# An antibody Fv against a bacterial CHRD domain-containing protein

Target, a bacterial CHRD domain-containing protein: MTVSLGQQNGSGESGSATLTKVGDRTKVVINLQSSSATAISQPAHIHKGSCAKLDPTPQYALTNVRVGKSTTTVNVKLDDLRKGSYAINVHKSMADLKTYVACGDIGSAKPSPSGGSGGYKY

Starting Fv, numbered sequentially along each chain: VH: EVKLVESGGGLGQPGGSLRLSCATSGFTLKDSMMNWARQPPGKALEWLGFITYPAFGETTEYSASVKGRFTISRDNSQGILYLQMNTLRAEDSATYYCARREDGIGFYWGQGTSVTVSS VL: DVLMTQTPLSLPVSLGDQASISCRFSQSLLYSDGGAFLEWYLQKSGQSPKLLIYKVSNRFSGVPDRFSGSGSGTDFTLKISRVEAEDLGVYYCFQALQIPYTFGGGTKLEIK

Co-folded model of the target and the binder:
């Protein structure tokens, strides 16, 4: 399945994530489009909630986004992610974990986007 | 008021070990990114590493100069940050600082503790 | 990796002079929003470092407005418009974009 990643907090970063079933696990491939410097590394996670009401404590770690890409196989079934309320969230930096730059809802809940939706400080 | 107090410095021997402590107050350690840095006498500051907090897995990153020899750890219930320094070298002689990272801003520094490794 | 050069290493001034300190990188440090985690610290003799400027140009609380930070991409500058005695010490730029994080080599601001 493909999850759209919308920018957060005026970041200028957006893209998609592809979620693929791998046995009882899920492969998550993030592709992030931005004009950010190639040297940056951005933390990424699966959180409970939606991008509009995100639980700030991550549930599953993903590899950091480097050169716009992250690839991780997480120990959770894709069907459980789809049935639950989860989002893929990208943080600006290890130096600023509370600033979100991209987020996308997994499953059936639809986000209600407004300018700057989804991100907030811890 | 954020306060960081380093201790455990002193004289070490090459190949030996020391453990530095950083007592914290005025913030919730379990919600904070924590760093160590050092400054050899008369030289520039050097970042040594960080440790994330429990929500982010308490993962660590190190500078190449200390990776494999130094270990950052934390006791969140007591509010203490640690630096375990193994396989000491003369070039590890420095003032050591703990620092709290405020997301998107910068470091709050302790007063430092001095380590001398005689050869 | 990103290489960092801070210049000058020593900056002798008279009180009231303008001072300018440079931090240059081998690669751009910018995010798509135009920001960077580039900071300036002052360390006075016998003291721990103190934050002056964060995110390139933001003065930390209590820092006088004679301090200003600027720059983009690979080149960043700290300016002091009128140097006062309390400004003397060693200045460091710092990047928190790429691990390992790095400090510049320092600039000693001192009286001629």
């Amino acid at each position: 399945m493909t999850v759209s990643l919308g920018q957060q907090n005026g970041s200028g970063e957006s893209g998609s994530a592809t979620l693929t079933k791998v046995g009882d696990r899920t492969k998550v491939v993030i592709n992030l489009q931005s004009s950010s410097a190639t040297a940056i590394s951005q933390p990424a996670h699966i959180h409970k909630g939606s991008c509009a009401k995100l639980d700030p404590t991550p549930q599953y770690a993903l590899t950091n986004v480097r050169v716009g890409k992250s690839t991780t196989t997480v120990n959770v079934k894709l069907d459980d992610l789809r049935k639950g309320s989860y989002a893929i969230n990208v943080h600006k930096s290890m130096a600023d974990l509370k600033t979100y730059v991209a987020c996308g809802d997994i499953g059936s809940a639809k986000p209600s986007p407004s300018g700057g939706s989804g991100g907030y400080k811890y | 008021e954020v306060k960081l107090v380093e201790s455990g410095g002193g004289l070490g021997q090459p190949g030996g070990s020391l453990r530095l402590s950083c007592a914290t107050s005025g913030f919730t350690l379990k919600d904070s990114m924590m760093n160590w840095a050092r400054q050899p006498p008369g030289k520039a500051l050097e970042w040594l590493g960080f440790i994330t907090y429990p929500a982010f897995g308490e993962t660590t990153e190190y500078s190449a100069s200390v990776k494999g020899r130094f270990t950052i750890s934390r006791d969140n219930s007591q509010g203490i940050l640690y630096l375990q320094m193994n396989t000491l070298r003369a070039e590890d002689s420095a003032t050591y600082y703990c620092a709290r990272r405020e997301d998107g801003i910068g470091f709050y520094w302790g007063q430092g503790t001095s380590v001398t490794v005689s050869s | 990796d990103v290489l960092m050069t801070q210049t000058p290493l020593s900056l002798p001034v008279s009180l009231g002079d303008q001072a300018s300190i440079s931090c240059r990188f081998s690669q751009s440090l910018l995010y798509s929003d135009g920001g960077a985690f580039l900071e300036w610290y002052l360390q006075k003799s016998g003291q721990s470092p103190k934050l002056l400027i964060y995110k390139v140009s933001n003065r930390f609380s209590g820092v006088p407005d004679r301090f200003s930070g600027s720059g983009s991409g690979t080149d960043f500058t700290l300016k002091i418009s009128r140097v006062e005695a309390e400004d003397l010490g060693v200045y460091y730029c710092f990047q928190a974009l790429q691990i390992p994080y790095t400090f510049g080599g320092g600039t000693k601001l001192e009286i001629k």

All structures and binding effects here were computed rather than measured.

## VL CDR1 and VH CDR2

Swapping in VH R101I, VL Q27Y and VL S32Q gave a far weaker predicted binder than the incumbent, the starting Fv. It could not be placed reliably on the target. VH R101 and VL Q27 had been peripheral, whereas VL S32 had sat against target G12 and hydrogen-bonded to target S35 and S36, so crowding by glutamine was the likeliest suspect.

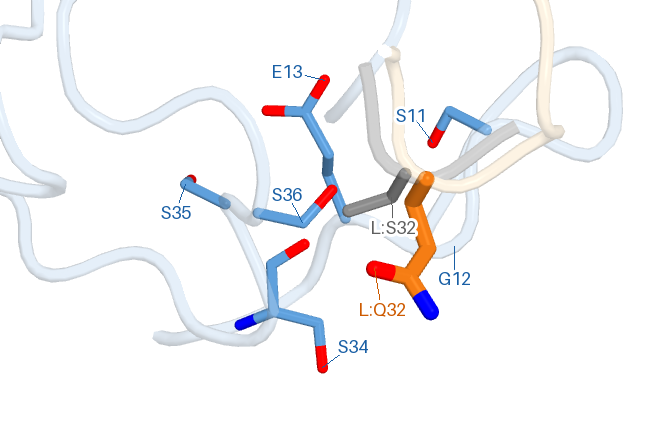
VL S32Q near target G12, S35 and S36, with the old side chain gray, the new one orange and target residues blue. Dashes in these pictures mark polar contacts in a single prediction; the description keeps to bonds found in a majority of the models.

The VL S32W and D33R variant was predicted to lose much of its affinity. Again there was no trustworthy pose. Tryptophan may not have fitted the serine's niche, and arginine replaced the salt-bridge partner of target K92 with a like charge.

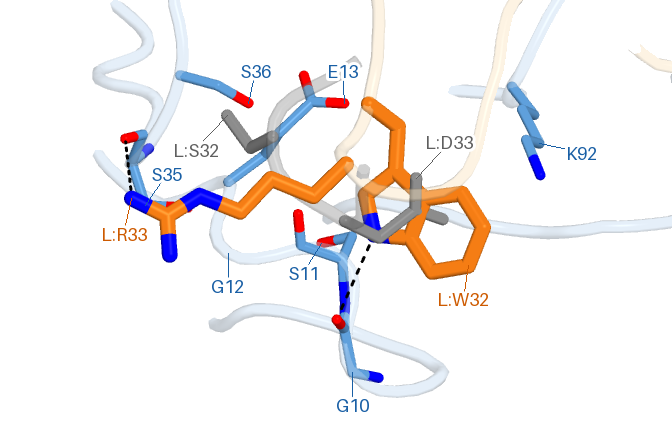
VL S32W and D33R with target S11, G12, S35, S36 and K92.

For VH F56V with VL S28V and F37K, the computed effect was strongly unfavorable. The binding mode became uncertain. VL S28 had only grazed target A37, but VH F56 had covered target H45, P58, H91 and L97, and VL F37 had lain across target K92, S93, A95 and D96. Losing either ring could have been costly.

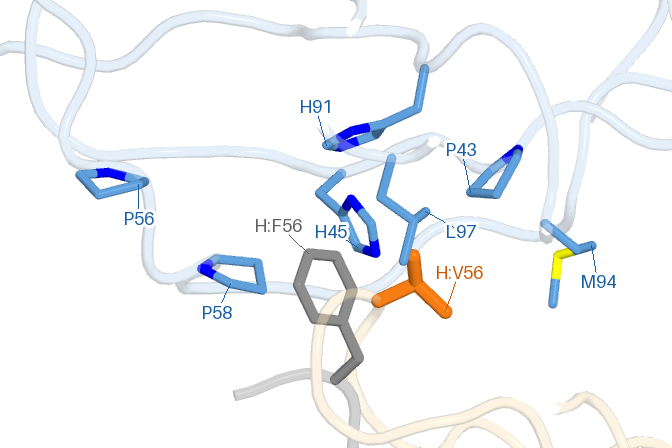
VH F56V with target H45, P58, H91 and L97.

With VH A55S and VL L30W, predicted affinity went sharply down. VH A55 had brushed target T57 and P58, and VL L30 had shared a backbone hydrogen bond with target A37. Tryptophan might have displaced that backbone, but without a dependable pose the cause remained unclear.

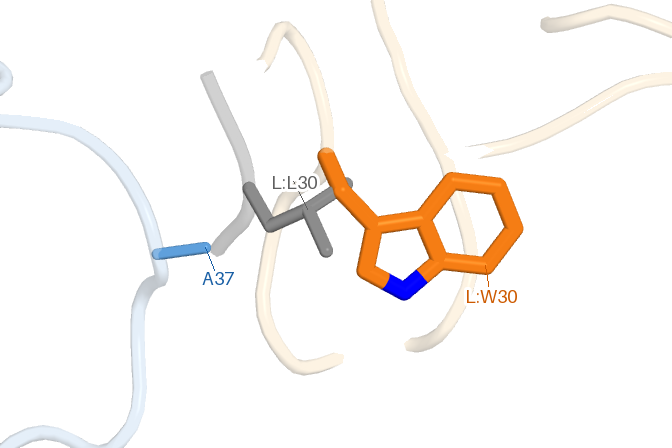
VL L30W beside target A37.

## The CDR3 loops and VL CDR1

VH D103S with VL Y31F neither helped nor hurt modelled binding appreciably, and the incumbent stayed. The serine traded a like-charge approach to target D96 for a hydrogen bond, keeping the bonds to the target's L97 and K98 backbone. The phenylalanine lost target Q42 and the bond to the target K92 backbone, while VH M33 lost target L97. Gains and losses may have cancelled.

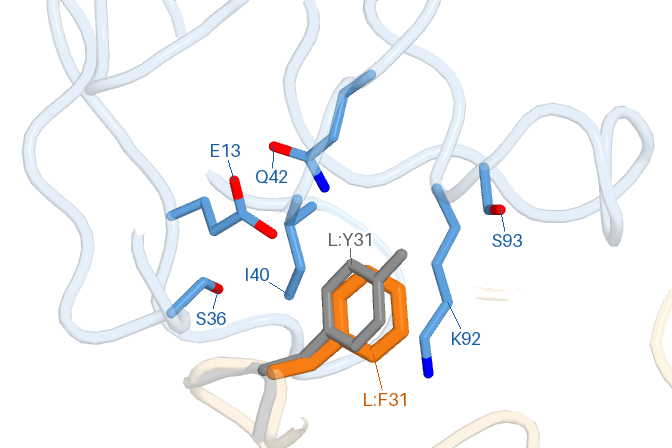
VL Y31F with target I40, Q42, K92 and S93.

Putting in VH M33I and VL S32G left a weaker predicted binder. Isoleucine kept the contacts with target M94 and L97, but glycine gave up the hydrogen bonds to target S35 and S36. Neighboring VL L30 and D33 also lost their backbone bonds to the target, suggesting that the serine had steadied the loop.

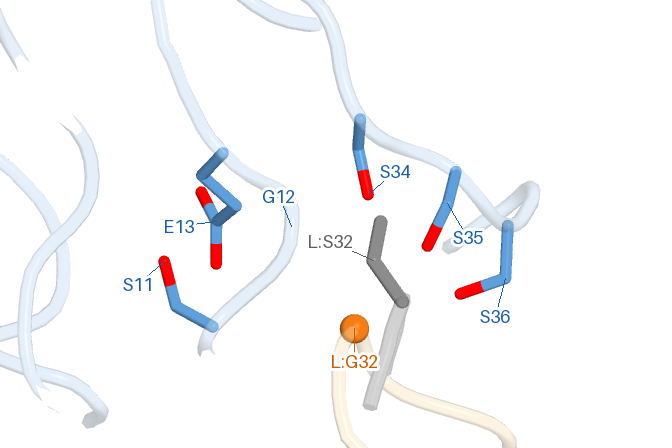
VL S32G with target G12, S35 and S36.

The VH D103S and VL Y101W variant was expected to gain affinity, and became the incumbent. The serine again hydrogen-bonded to target D96, and the larger indole rested against target M94 and A95, which tyrosine had scarcely reached. Charge relief and added nonpolar contact were both plausible contributors.

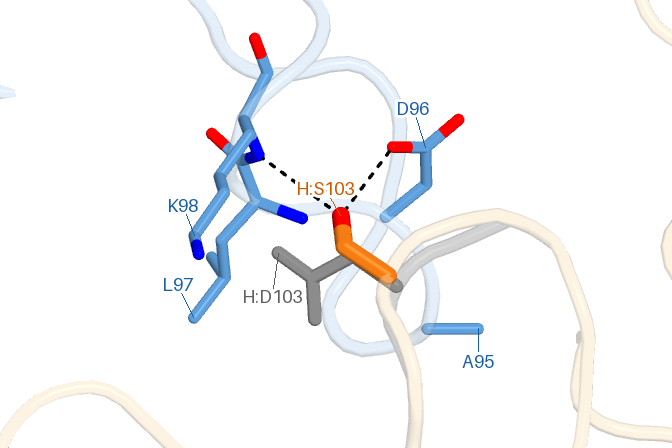
VH D103S with target D96, L97 and K98.

## VH CDR2 and the VL loops

The calculated effect of VH Y53E with VL G35S was favorable, and both were carried forward. Glutamate gave up most of the tyrosine's contact with target L97, which hardly explained a gain. VL S35, however, added a hydrogen bond to target K92 where glycine had made no lasting contact.

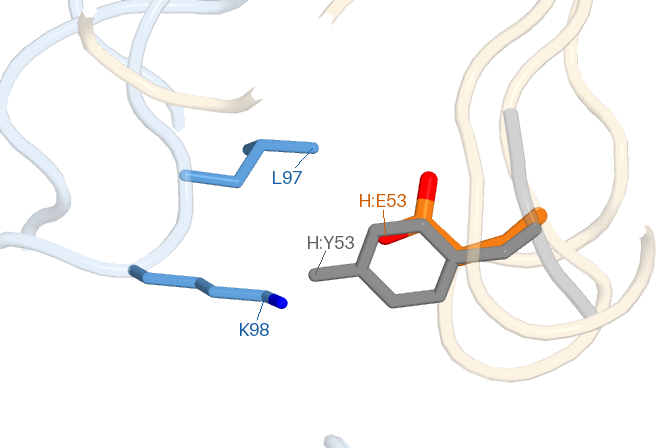
VH Y53E near target L97 and K98.

With VH F56Y, VL L97T and VL Q98V, predicted affinity went up, making this the incumbent. Tyrosine kept the phenylalanine's partners, threonine stayed against target I40, and valine settled onto target A39. VL I99 also gained target M94 and VL S32 bonded to target S34, though VH S103 lost its bond to the target K98 backbone. A snugger VL fit may have helped, but no mutation was isolated.

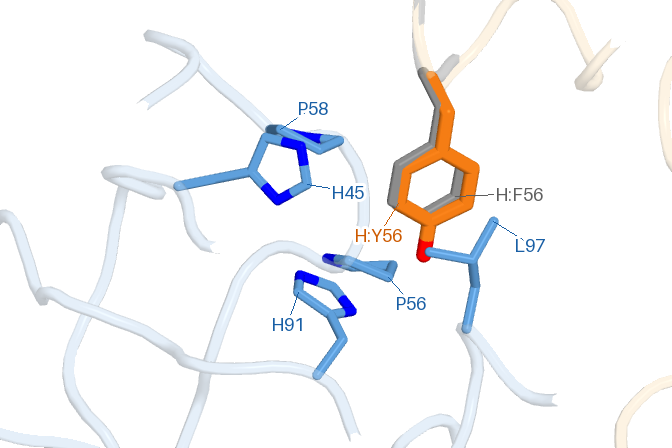
VH F56Y with target H45, P58, H91 and L97.

VL Q27S, L29M and F37L together hurt modelled binding badly. The first two gave up only marginal contacts. Leucine at VL 37 held target A95 but lost K92, S93 and D96, and VL Y31 slipped off target Q42. The broad aromatic face apparently mattered more than hydrophobicity alone.

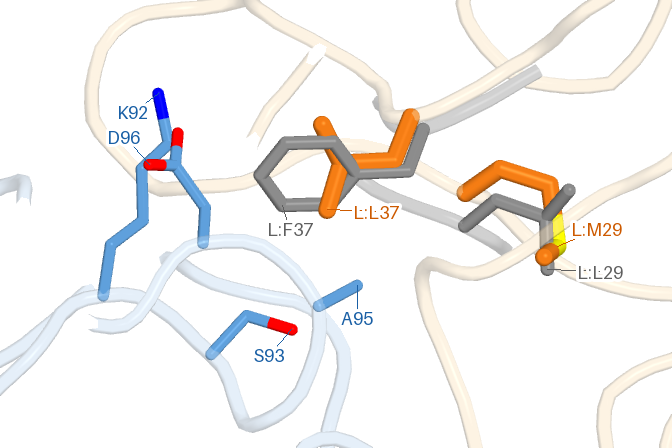
VL F37L and L29M, shown with target K92, S93, A95 and D96.

Introducing VH Y56H, VH T59F and VL A96G produced a much weaker predicted binder. Histidine retained target P58 and L97 but lost H45 and H91, perhaps because its smaller, more polar ring could not span the patch. VH 59 lost a glancing contact with target M94, and the light contacts of VL 96 were unchanged.

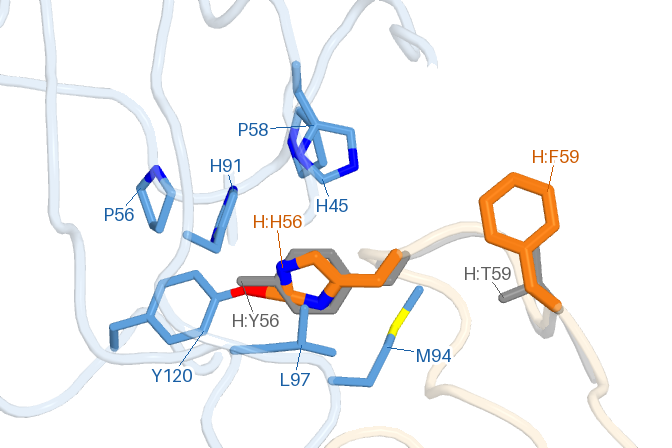
VH Y56H and T59F with target H45, P58, H91, M94 and L97.

## Around the target's K92–K98 loop

The VL D33S and S35Y variant was predicted to lose affinity heavily. Both new residues hydrogen-bonded to target K92, and the tyrosine also leaned against it. However, the salt bridge and the contact with target S11 disappeared, as did the VL S32 bond to target S34. Neutral partners seemed a poor substitute for a carboxylate beside this lysine.

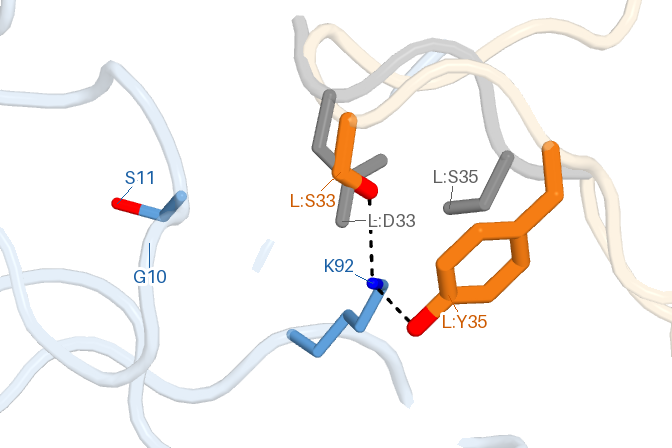
VL D33S and S35Y with target G10, S11 and K92.

For VH D31E, T52R and S103D, the computed effect was severely unfavorable. No convincing pose emerged. VH 103 regained the charge that had sat near target D96, but the starting Fv had docked with that aspartate. The bulky arginine, replacing a threonine at the edge of target M94, was therefore also suspect.

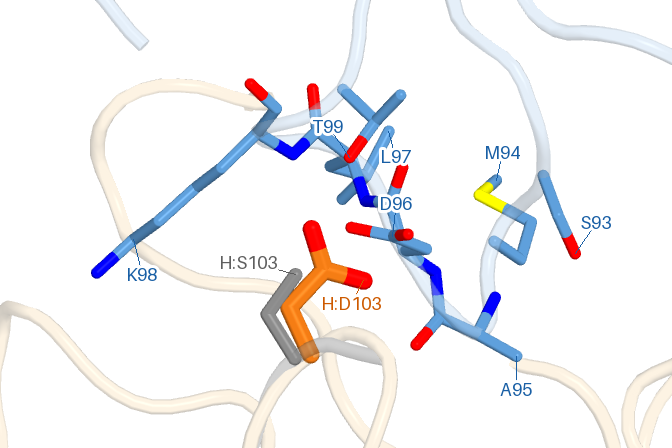
VH S103D, laid onto the incumbent's pose, with target D96, L97 and K98.

With VL L29D and F37V, predicted affinity went down. Valine, like leucine, held only target A95. The loss was milder than in the F37L design, possibly because of new contacts from VL D29 to target A37, VL Y31 to target S93 and VL S32 to target E13.

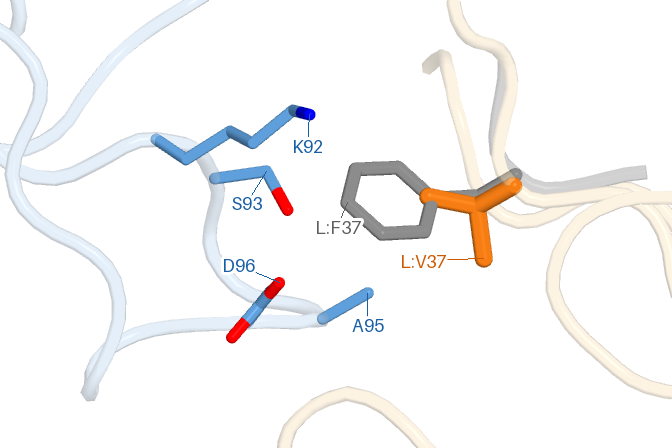
VL F37V with target K92, S93, A95 and D96.

VL Y31L with F37L hurt modelled binding greatly. VL L31 kept target I40 and K92 and reached T38, but lost Q42 and the hydrogen bond the incumbent's tyrosine made to target S93. VL L37 only skimmed the target. The loop's backbone bonds rearranged and VH M33 lost target M94, suggesting a wider shift once both rings were gone.

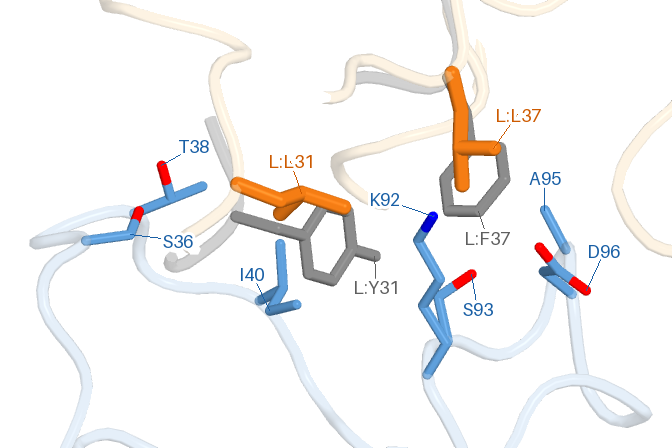
VL Y31L and F37L with target T38, I40, K92, S93, A95 and D96.

Swapping in VH F50Y, VH Y56H and VL L30V gave a far weaker predicted binder. VH Y50 kept target M94, but histidine again missed target H45 and H91. The VL 30 backbone bond to target A37 and the VL I99 contact with target M94 also vanished, so the cost may have been shared.

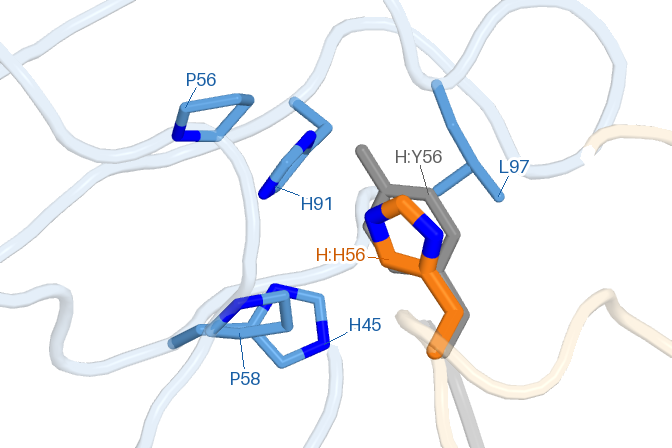
VH Y56H with target H45, P58, H91 and L97.

## The whole interface

The best design carried VH Y53E, F56Y and D103S with VL G35S, L97T, Q98V and Y101W. It was predicted to bind far better than the starting Fv, with a confidently modelled interface.

Final sequence: VH: EVKLVESGGGLGQPGGSLRLSCATSGFTLKDSMMNWARQPPGKALEWLGFITEPAYGETTEYSASVKGRFTISRDNSQGILYLQMNTLRAEDSATYYCARRESGIGFYWGQGTSVTVSS VL: DVLMTQTPLSLPVSLGDQASISCRFSQSLLYSDGSAFLEWYLQKSGQSPKLLIYKVSNRFSGVPDRFSGSGSGTDFTLKISRVEAEDLGVYYCFQATVIPWTFGGGTKLEIK

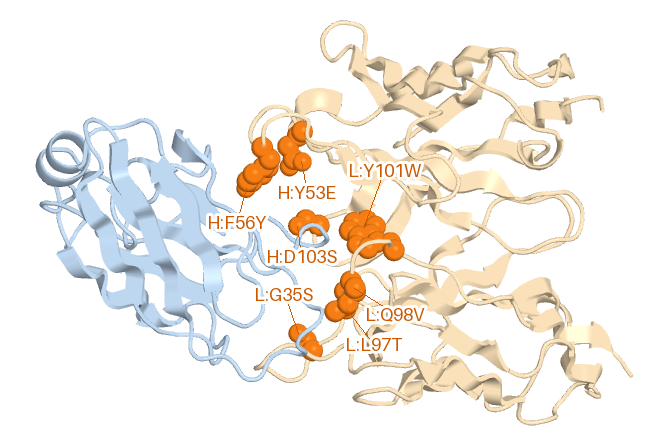
The final complex, with the target pale blue, the binder pale orange and side chains that differ from the start as orange spheres.

Because mutations came in groups, the preferences of individual positions remained inferences. The predictions favored a six-membered aromatic ring at VH 56 over target H45, P58, H91 and L97, phenylalanine at VL 37 along the target's K92–D96 stretch, and tyrosine at VL 31 against target I40, Q42 and K92. Target M94 suited a nonpolar surround of VH M33, VH F50, VL I99 and VL W101, while target A39 and I40 took the compact VL V98 and T97.

On the polar side, the predictions favored serine at VL 32 for the target's S34–S36 loop, and VL D33 and S35 for target K92. Target D96 was best met by VL K55 and a neutral hydroxyl at VH 103. Backbone bonds from VL L30 to target A37 and VH G104 to target A95 completed the interface. The changes to avoid were shrinking the rings at VH 56 or VL 37, replacing VL S32 or L30, and removing or reversing the charge at VL 33.